The starting design was a nanobody (VHH) of 123 residues, set against a helix and a neighbouring strand of an Nmd3 N-terminal domain-containing protein from Archaeoglobus. All structures and binding effects described here are computed estimates that have yet to be tested at the bench.

Target sequence: MKANSVKHPAIIQLRGEVGDRVEEVLKIVEKTCSDFEVENDDGVNIYVSDVNEARKVISKIKRVARVSVKMSTKYAGLRRGRVRTLFVYCVRFGYDN

Starting nanobody: QVQLVESGGGLVQAGGSLRLSCAASGRTLLLLVMGWFRQAPGKERESVAAIGLLLGTTHYADSVKGRFTISRDNSKNTVYLQMNSLKPEDTAVYYCAAKYSSSLTDFDNYDYWGQGTQVTVSS

Predicted starting complex, target first:
Amino acid sequence: MKANSVKHPAIIQLRGEVGDRVEEVLKIVEKTCSDFEVENDDGVNIYVSDVNEARKVISKIKRVARVSVKMSTKYAGLRRGRVRTLFVYCVRFGYDN
Amino acid sequence: QVQLVESGGGLVQAGGSLRLSCAASGRTLLLLVMGWFRQAPGKERESVAAIGLLLGTTHYADSVKGRFTISRDNSKNTVYLQMNSLKPEDTAVYYCAAKYSSSLTDFDNYDYWGQGTQVTVSS
């Protein structure tokens, strides 16, 4: 599965003890985001078309689960002379031990 | 890694009804959308209906609205297409498809396809 960085400028990564909460999170994403794609590449990655929608999803996740969130940026290439940046939100679910 | 198996096709008279099923197996956990497409001889494949697997939101082609209903049974990883008031123009091979993308109206990004089932509507 491929996501176009121009189309999906934000990535929400689900990490840690996610367990059976994946479906709950995806329902939050679907209710909040106009367009998204998912992949499982050693963890669930959710590619979202709007950074503000991604931040809203994270706020909603925090209301229902204990998580830590780390934001970083990632170079996504050059298009028509402009640097494309991905906003990566790593959402780590609680402790499993 | 996902296999889609259609069933329920056949020959039916105009005005009749037919129900197609599509069972998904394999790595189905993150599938977001399943849909039905059809292709008549000498024509391009076209979207018929799509359903979101999380919330059950649906989309239909204008040519089938009011006559066809897409539905899901997530416990069986299966979607259905109930086809009522069938017309000869509905004659086609019907394909089930599935994807990891959320849009019901982006028809070019489906990841998996079934082998197809023939529907023939006689006048």

Residues are numbered sequentially along each chain, without an antibody numbering scheme. The binder's CDR2 lay against the helix, with Leu54 on target Leu26, Lys27 and Glu30, and Leu55 on target Glu30 and Lys31. CDR3 followed the strand, where binder Tyr100 and Ser102 formed backbone hydrogen bonds with target Val38 and Phe36, and binder Ser101 rested on target Glu37. Binder Asp106 made a salt bridge to target Lys7. In CDR1, Leu32 covered target Phe36 and Val38, and Leu30 met target Asn40. Each round made substitutions in the working design, the best binder up to that point.

Round 1 tested Leu55→Pro + Tyr100→Trp, replacing side chains that lay on the target helix and on target Val38, respectively. With these substitutions, the complex was predicted to be far less stable. The variant could not be placed reliably on the target. Proline may have distorted CDR2, or tryptophan may have been too bulky beside the strand.

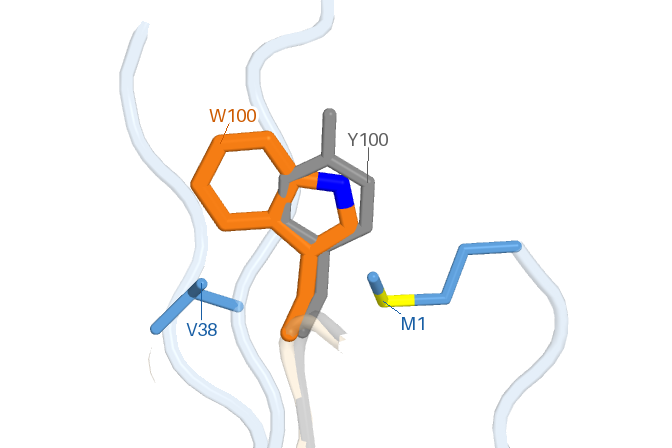
Tyr100→Trp near target Met1 and Val38, overlaid on the earlier pose, with the old side chain gray, the new one orange and target residues blue. In every panel, a dashed line is a polar contact in that particular model; the discussion ignores those that don't recur across predictions.

In round 2, Leu54→Met + Leu55→Lys changed both leucines that covered the target helix from Leu26 to Lys31. By the model's reckoning, this variant was a much weaker binder than the working design. No dependable binding mode emerged. Both new side chains are more flexible than leucine, and the lysine may have been repelled by target Lys27 and Lys31.

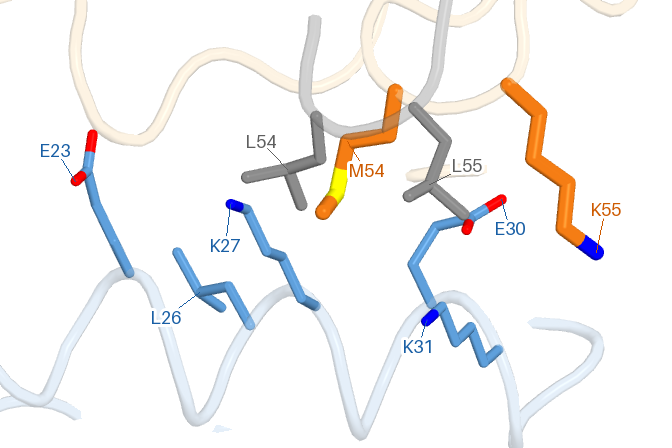
Leu54→Met + Leu55→Lys beside target Leu26, Lys27, Glu30 and Lys31.

Round 3 combined Leu54→Ile + Asp106→Pro, at the contact with target Leu26, Lys27 and Glu30 and at the salt bridge to target Lys7. The computed effect was a sharp reduction in binding, and the pose became uncertain. Proline cannot form a salt bridge and restricts the backbone, while isoleucine branches closer to the backbone than leucine does. Either could have been responsible.

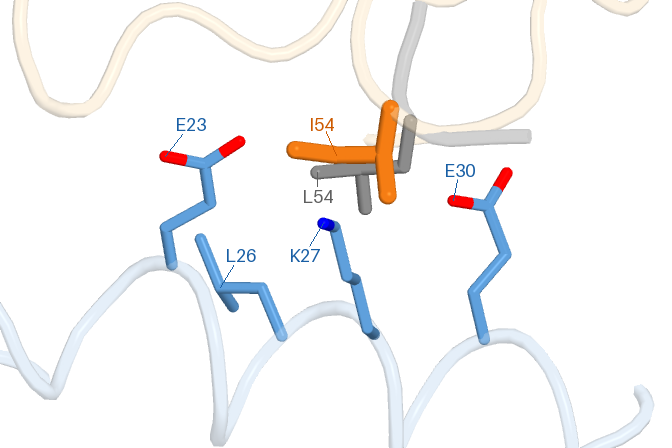
Leu54→Ile beside target Glu23, Leu26, Lys27 and Glu30.

Round 4 introduced Arg27→Asp + Ser103→Tyr, where the original residues only grazed target Asn40 and Asp35, respectively. The predicted effect on affinity was strongly detrimental. The model found no convincing arrangement, and such marginal contacts do not explain why. Added negative charge may have been unwelcome near the acidic target strand.

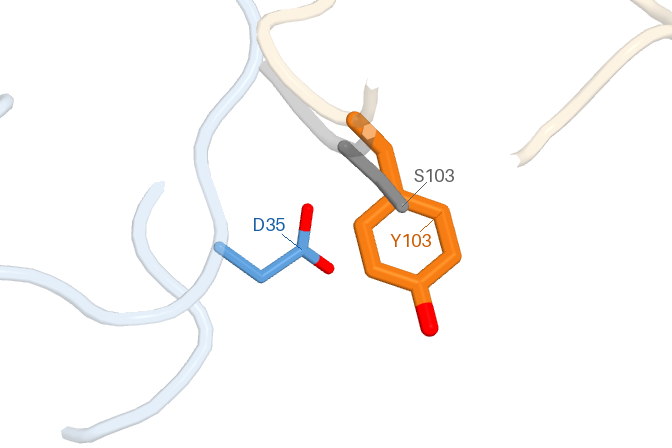
Ser103→Tyr next to target Asp35.

Round 5 tried Leu30→Ile + Tyr100→Asn, at residues touching target Asn40 and Val38. Binding was expected to be on par with that of the working design, which was retained. Ile30 reached target Leu26, Val38 and Val44 as well as Asn40, and binder Leu55 picked up target Lys27. Asn100 kept the backbone pairing with target Val38 and hydrogen-bonded further to that residue's backbone, but lost the ring's packing. The gains and the loss may have cancelled.

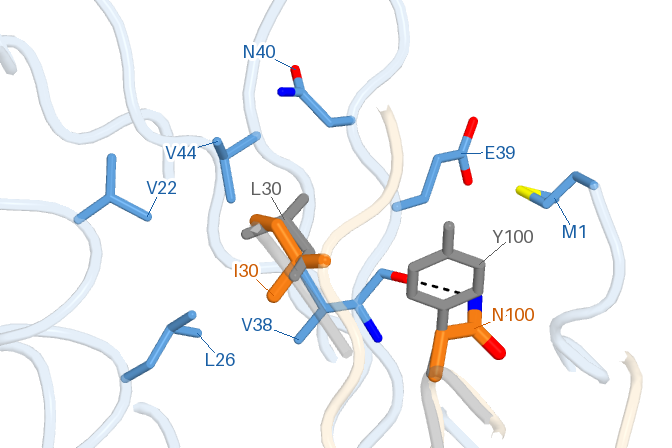
Leu30→Ile + Tyr100→Asn among target Leu26, Val38, Asn40 and Val44.

In round 6, Leu54→Asn + Leu55→Lys replaced the CDR2 pair resting on target Leu26, Lys27, Glu30 and Lys31. The modelled complex was much less stable, with no well-defined pose. Polar side chains probably made poor covers for target Leu26 and the hydrocarbon stems of its charged neighbours. Because Lys55 was shared with round 2, it alone could have accounted for both results.

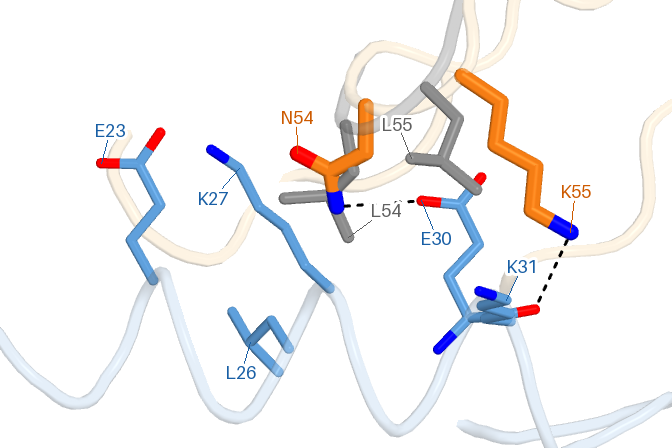
Leu54→Asn + Leu55→Lys facing target Leu26, Lys27, Glu30 and Lys31.

Round 7 paired Leu30→Asn + Ser103→Glu, altering the contact with target Asn40 and a slight one with target Asp35. The model judged this variant a far weaker binder and could not settle on its position. Asparagine would have brought an amide close to a hydrophobic patch, and glutamate a like charge close to target Asp35, so both were plausible liabilities.

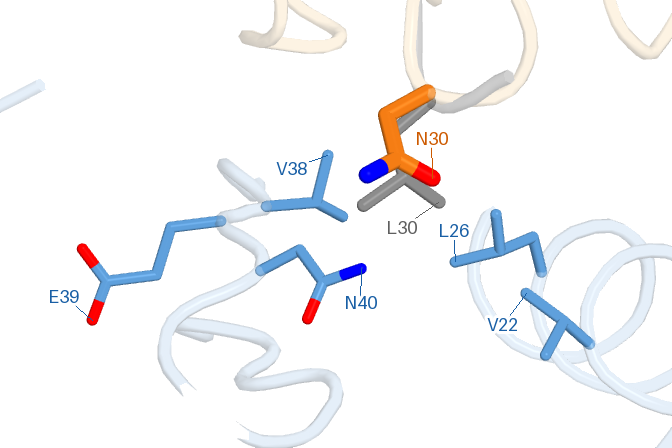
Leu30→Asn, overlaid on the earlier pose, near target Val22, Leu26, Val38 and Asn40.

Round 8 made Leu55→Phe + Ser102→Asn. The leucine had lain on target Glu30 and Lys31, and the serine had packed against target Phe36 and bonded to its backbone. The pair was predicted to improve binding, and the variant became the working design. Phe55 extended the helix contact to target Lys27. Asn102 kept the interactions with target Phe36, added a hydrogen bond to the backbone of target Ser34 and leaned on target Asp35. A broad ring suits the long stems of lysine and glutamate, and an amide reaches farther than a hydroxyl, so both may have contributed.

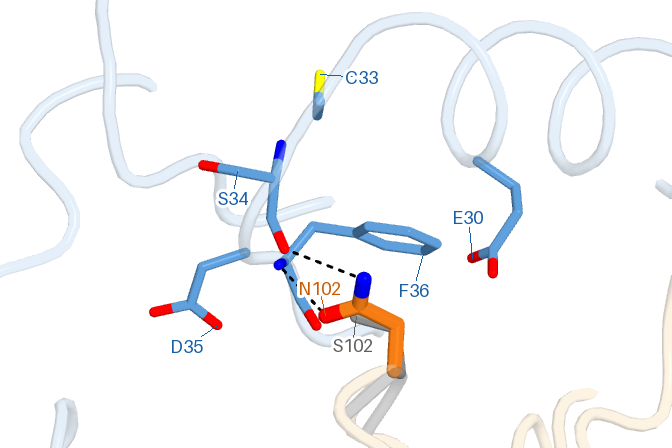
Ser102→Asn beside target Ser34, Asp35 and Phe36.

Round 9 examined Ser101→His + Thr105→Ser. Ser101 now only brushed target Asp35, Phe36 and Glu37, and Thr105 had no persistent target contact. The computed effect on affinity was severely detrimental, and no trustworthy pose was obtained. The contacts offered no explanation, although a change in the shape of CDR3 was possible.

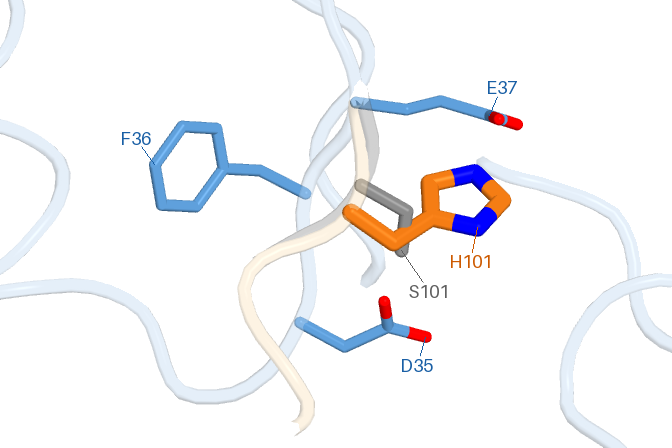
Ser101→His, overlaid on the earlier pose, near target Asp35, Phe36 and Glu37.

In round 10, Ser101→Arg + Asn102→Leu changed the same lightly engaged serine and the asparagine bonded to target Ser34 and Phe36. Binding was expected to be far weaker than that of the working design. The placement was unreliable. Leucine cannot make side-chain hydrogen bonds, and that loss may have outweighed any attraction between arginine and the acidic strand.

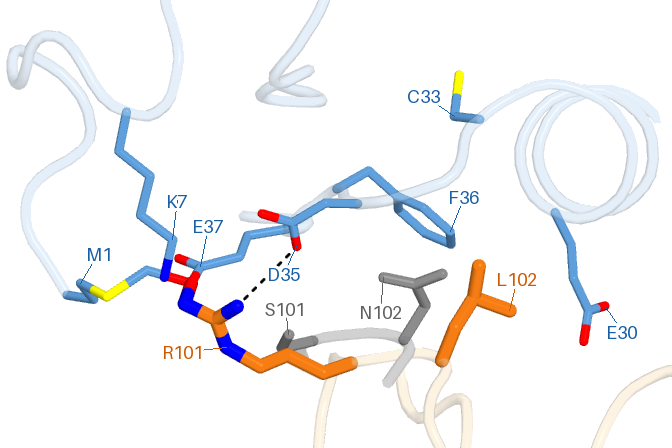
Ser101→Arg + Asn102→Leu near target Asp35, Phe36 and Glu37.

Round 11 tested Gly52→Arg + Tyr100→Phe. The glycine had made no lasting contact, whereas the tyrosine lay on target Val38 and paired with its backbone. The complex was predicted to be much more stable, and both substitutions were carried forward. Arg52 now lay against target Glu30, and Phe100 preserved the tyrosine's interactions. The arginine plausibly filled empty space with a complementary charge, although no salt bridge was identified. Removing the tyrosine hydroxyl may also have helped, and the two effects could not be separated.

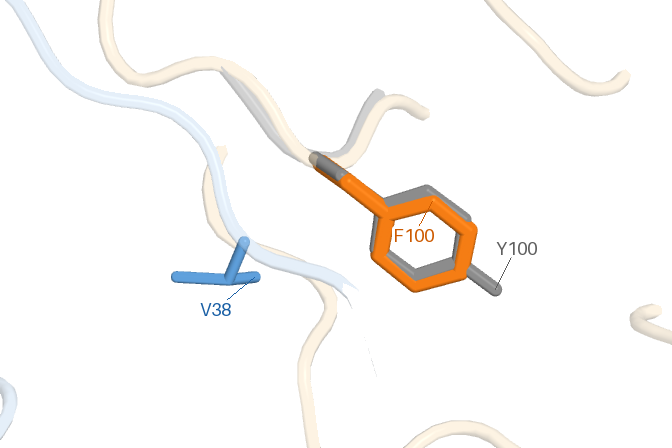
Tyr100→Phe next to target Val38.

Round 12 introduced Leu30→Phe + Arg52→Ile. Leu30 by then touched target Val38, Glu39 and Asn40, and Arg52 touched target Glu30. By the model's estimate, the variant bound far more weakly, and its orientation was unresolved. Isoleucine lacks arginine's reach and charge, and a ring at position 30 may have crowded the strand.

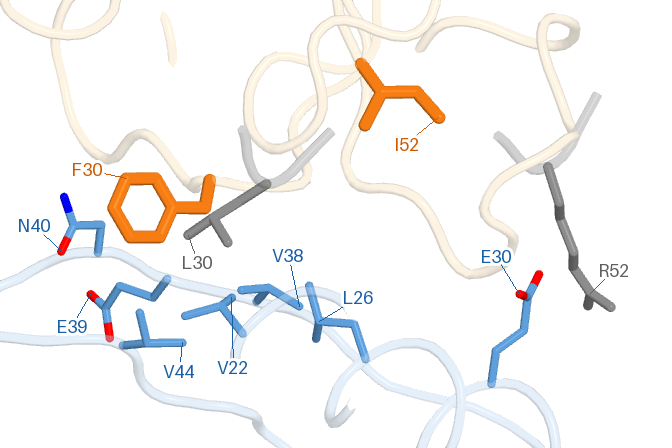
Leu30→Phe + Arg52→Ile near target Glu30, Val38, Glu39 and Asn40.

Round 13 applied Leu30→Pro + Leu54→Trp to the leucines on target Val38 to Asn40 and on target Leu26, Lys27 and Glu30. Predicted binding fell steeply, leaving no credible pose. Proline could have reshaped CDR1, and tryptophan may have overfilled the space against the helix.

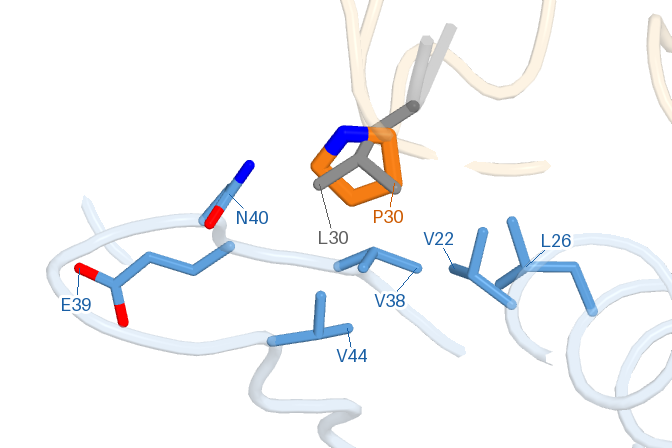
Leu30→Pro near target Leu26, Val38, Asn40 and Val44.

In round 14, Leu32→Phe + Asn102→Ser altered the cover over target Phe36 and Val38 and reversed the substitution that had reached target Ser34. The modelled effect on affinity was highly detrimental, and the binder had no assured position. Since Ser102 had been compatible with the starting pose, crowding by Phe32 was the likelier cause, though the reversion may have added to it.

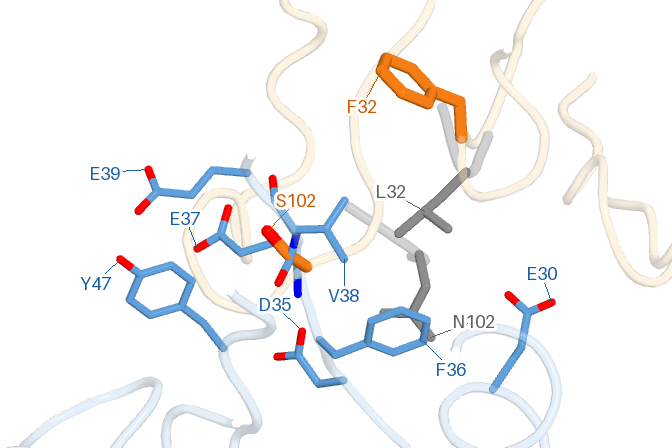
Leu32→Phe + Asn102→Ser, overlaid on the earlier pose, near target Asp35, Phe36 and Val38.

Round 15 combined Leu30→Trp + Arg52→Gly, changing the contact with target Val38 to Asn40 and removing the side chain on target Glu30. Binding was expected to be much weaker than that of the working design. The model gave no firm pose. Earlier designs had docked with Gly52, which suggested that the bulk of tryptophan compounded the loss of arginine.

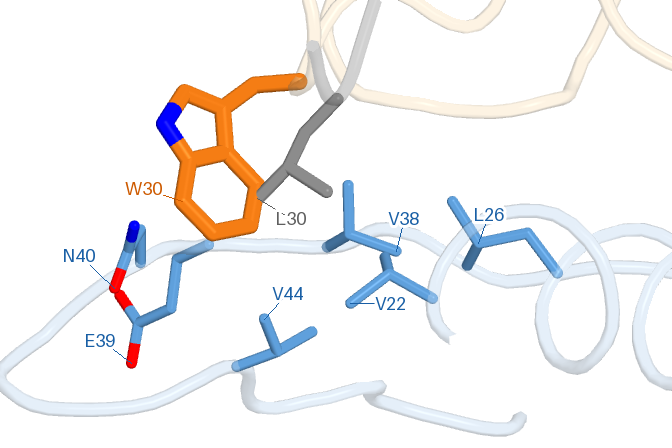
Leu30→Trp, overlaid on the earlier pose, near target Leu26, Val38, Asn40 and Val44.

Round 16 tried Leu29→Ser + Ser101→His. Leu29 had no regular contact with the target, and Ser101 only skimmed target Phe36 and Glu37. The complex was predicted to be more stable, and the variant became the working design. His101 hydrogen-bonded to target Asp35 and lay against Asp35 and Glu37. Ser29 stayed clear of the target, and binder Leu30 lost its contact with target Val38. Histidine can donate a hydrogen bond to a carboxylate, which made it a plausible source of the gain. However, it had fared badly in round 9, so its value apparently depended on the accompanying substitution or the changes adopted in between.

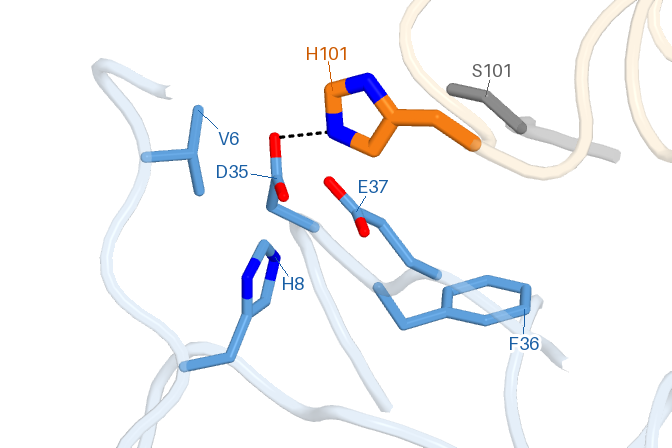
Ser101→His beside target Asp35, Phe36 and Glu37.

The best design overall was that of round 16, carrying Leu29→Ser + Gly52→Arg + Leu55→Phe + Tyr100→Phe + Ser101→His + Ser102→Asn. It was predicted to bind far better than the starting nanobody, through a confidently modelled interface.

Final nanobody: QVQLVESGGGLVQAGGSLRLSCAASGRTSLLLVMGWFRQAPGKERESVAAIRLLFGTTHYADSVKGRFTISRDNSKNTVYLQMNSLKPEDTAVYYCAAKFHNSLTDFDNYDYWGQGTQVTVSS

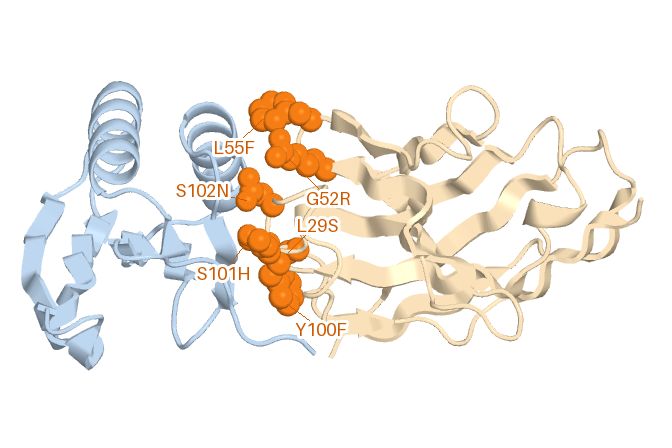
The final complex, with the target pale blue, the binder pale orange and the side chains that differ from the start as orange spheres.

Taken together, the predictions favored a binder that covered the target helix and paired with the adjacent strand. On the helix, they favored Leu54 and Phe55 as nonpolar covers for target Leu26, Lys27, Glu30 and Lys31, with the long, basic Arg52 beside target Glu30. Along the strand, they favored backbone hydrogen bonds from binder positions 100 and 102 to target Val38 and Phe36. Phenylalanine suited position 100, asparagine at 102 reached the backbone of target Ser34, and histidine at 101 could engage target Asp35 in the right context. In CDR1, medium-sized aliphatic residues were preferred, with leucine at 32 over target Phe36 and Val38, and leucine or isoleucine at 30 near target Asn40.

The predictions disfavored variants with proline in the contacting loops, aromatic rings at binder positions 30 or 32, tryptophan at 100, lysine at 55, acidic residues at 27 or 103, or any tested replacement of Leu54. Because substitutions were always made in pairs, these preferences are inferences from combinations and remain provisional for any single residue.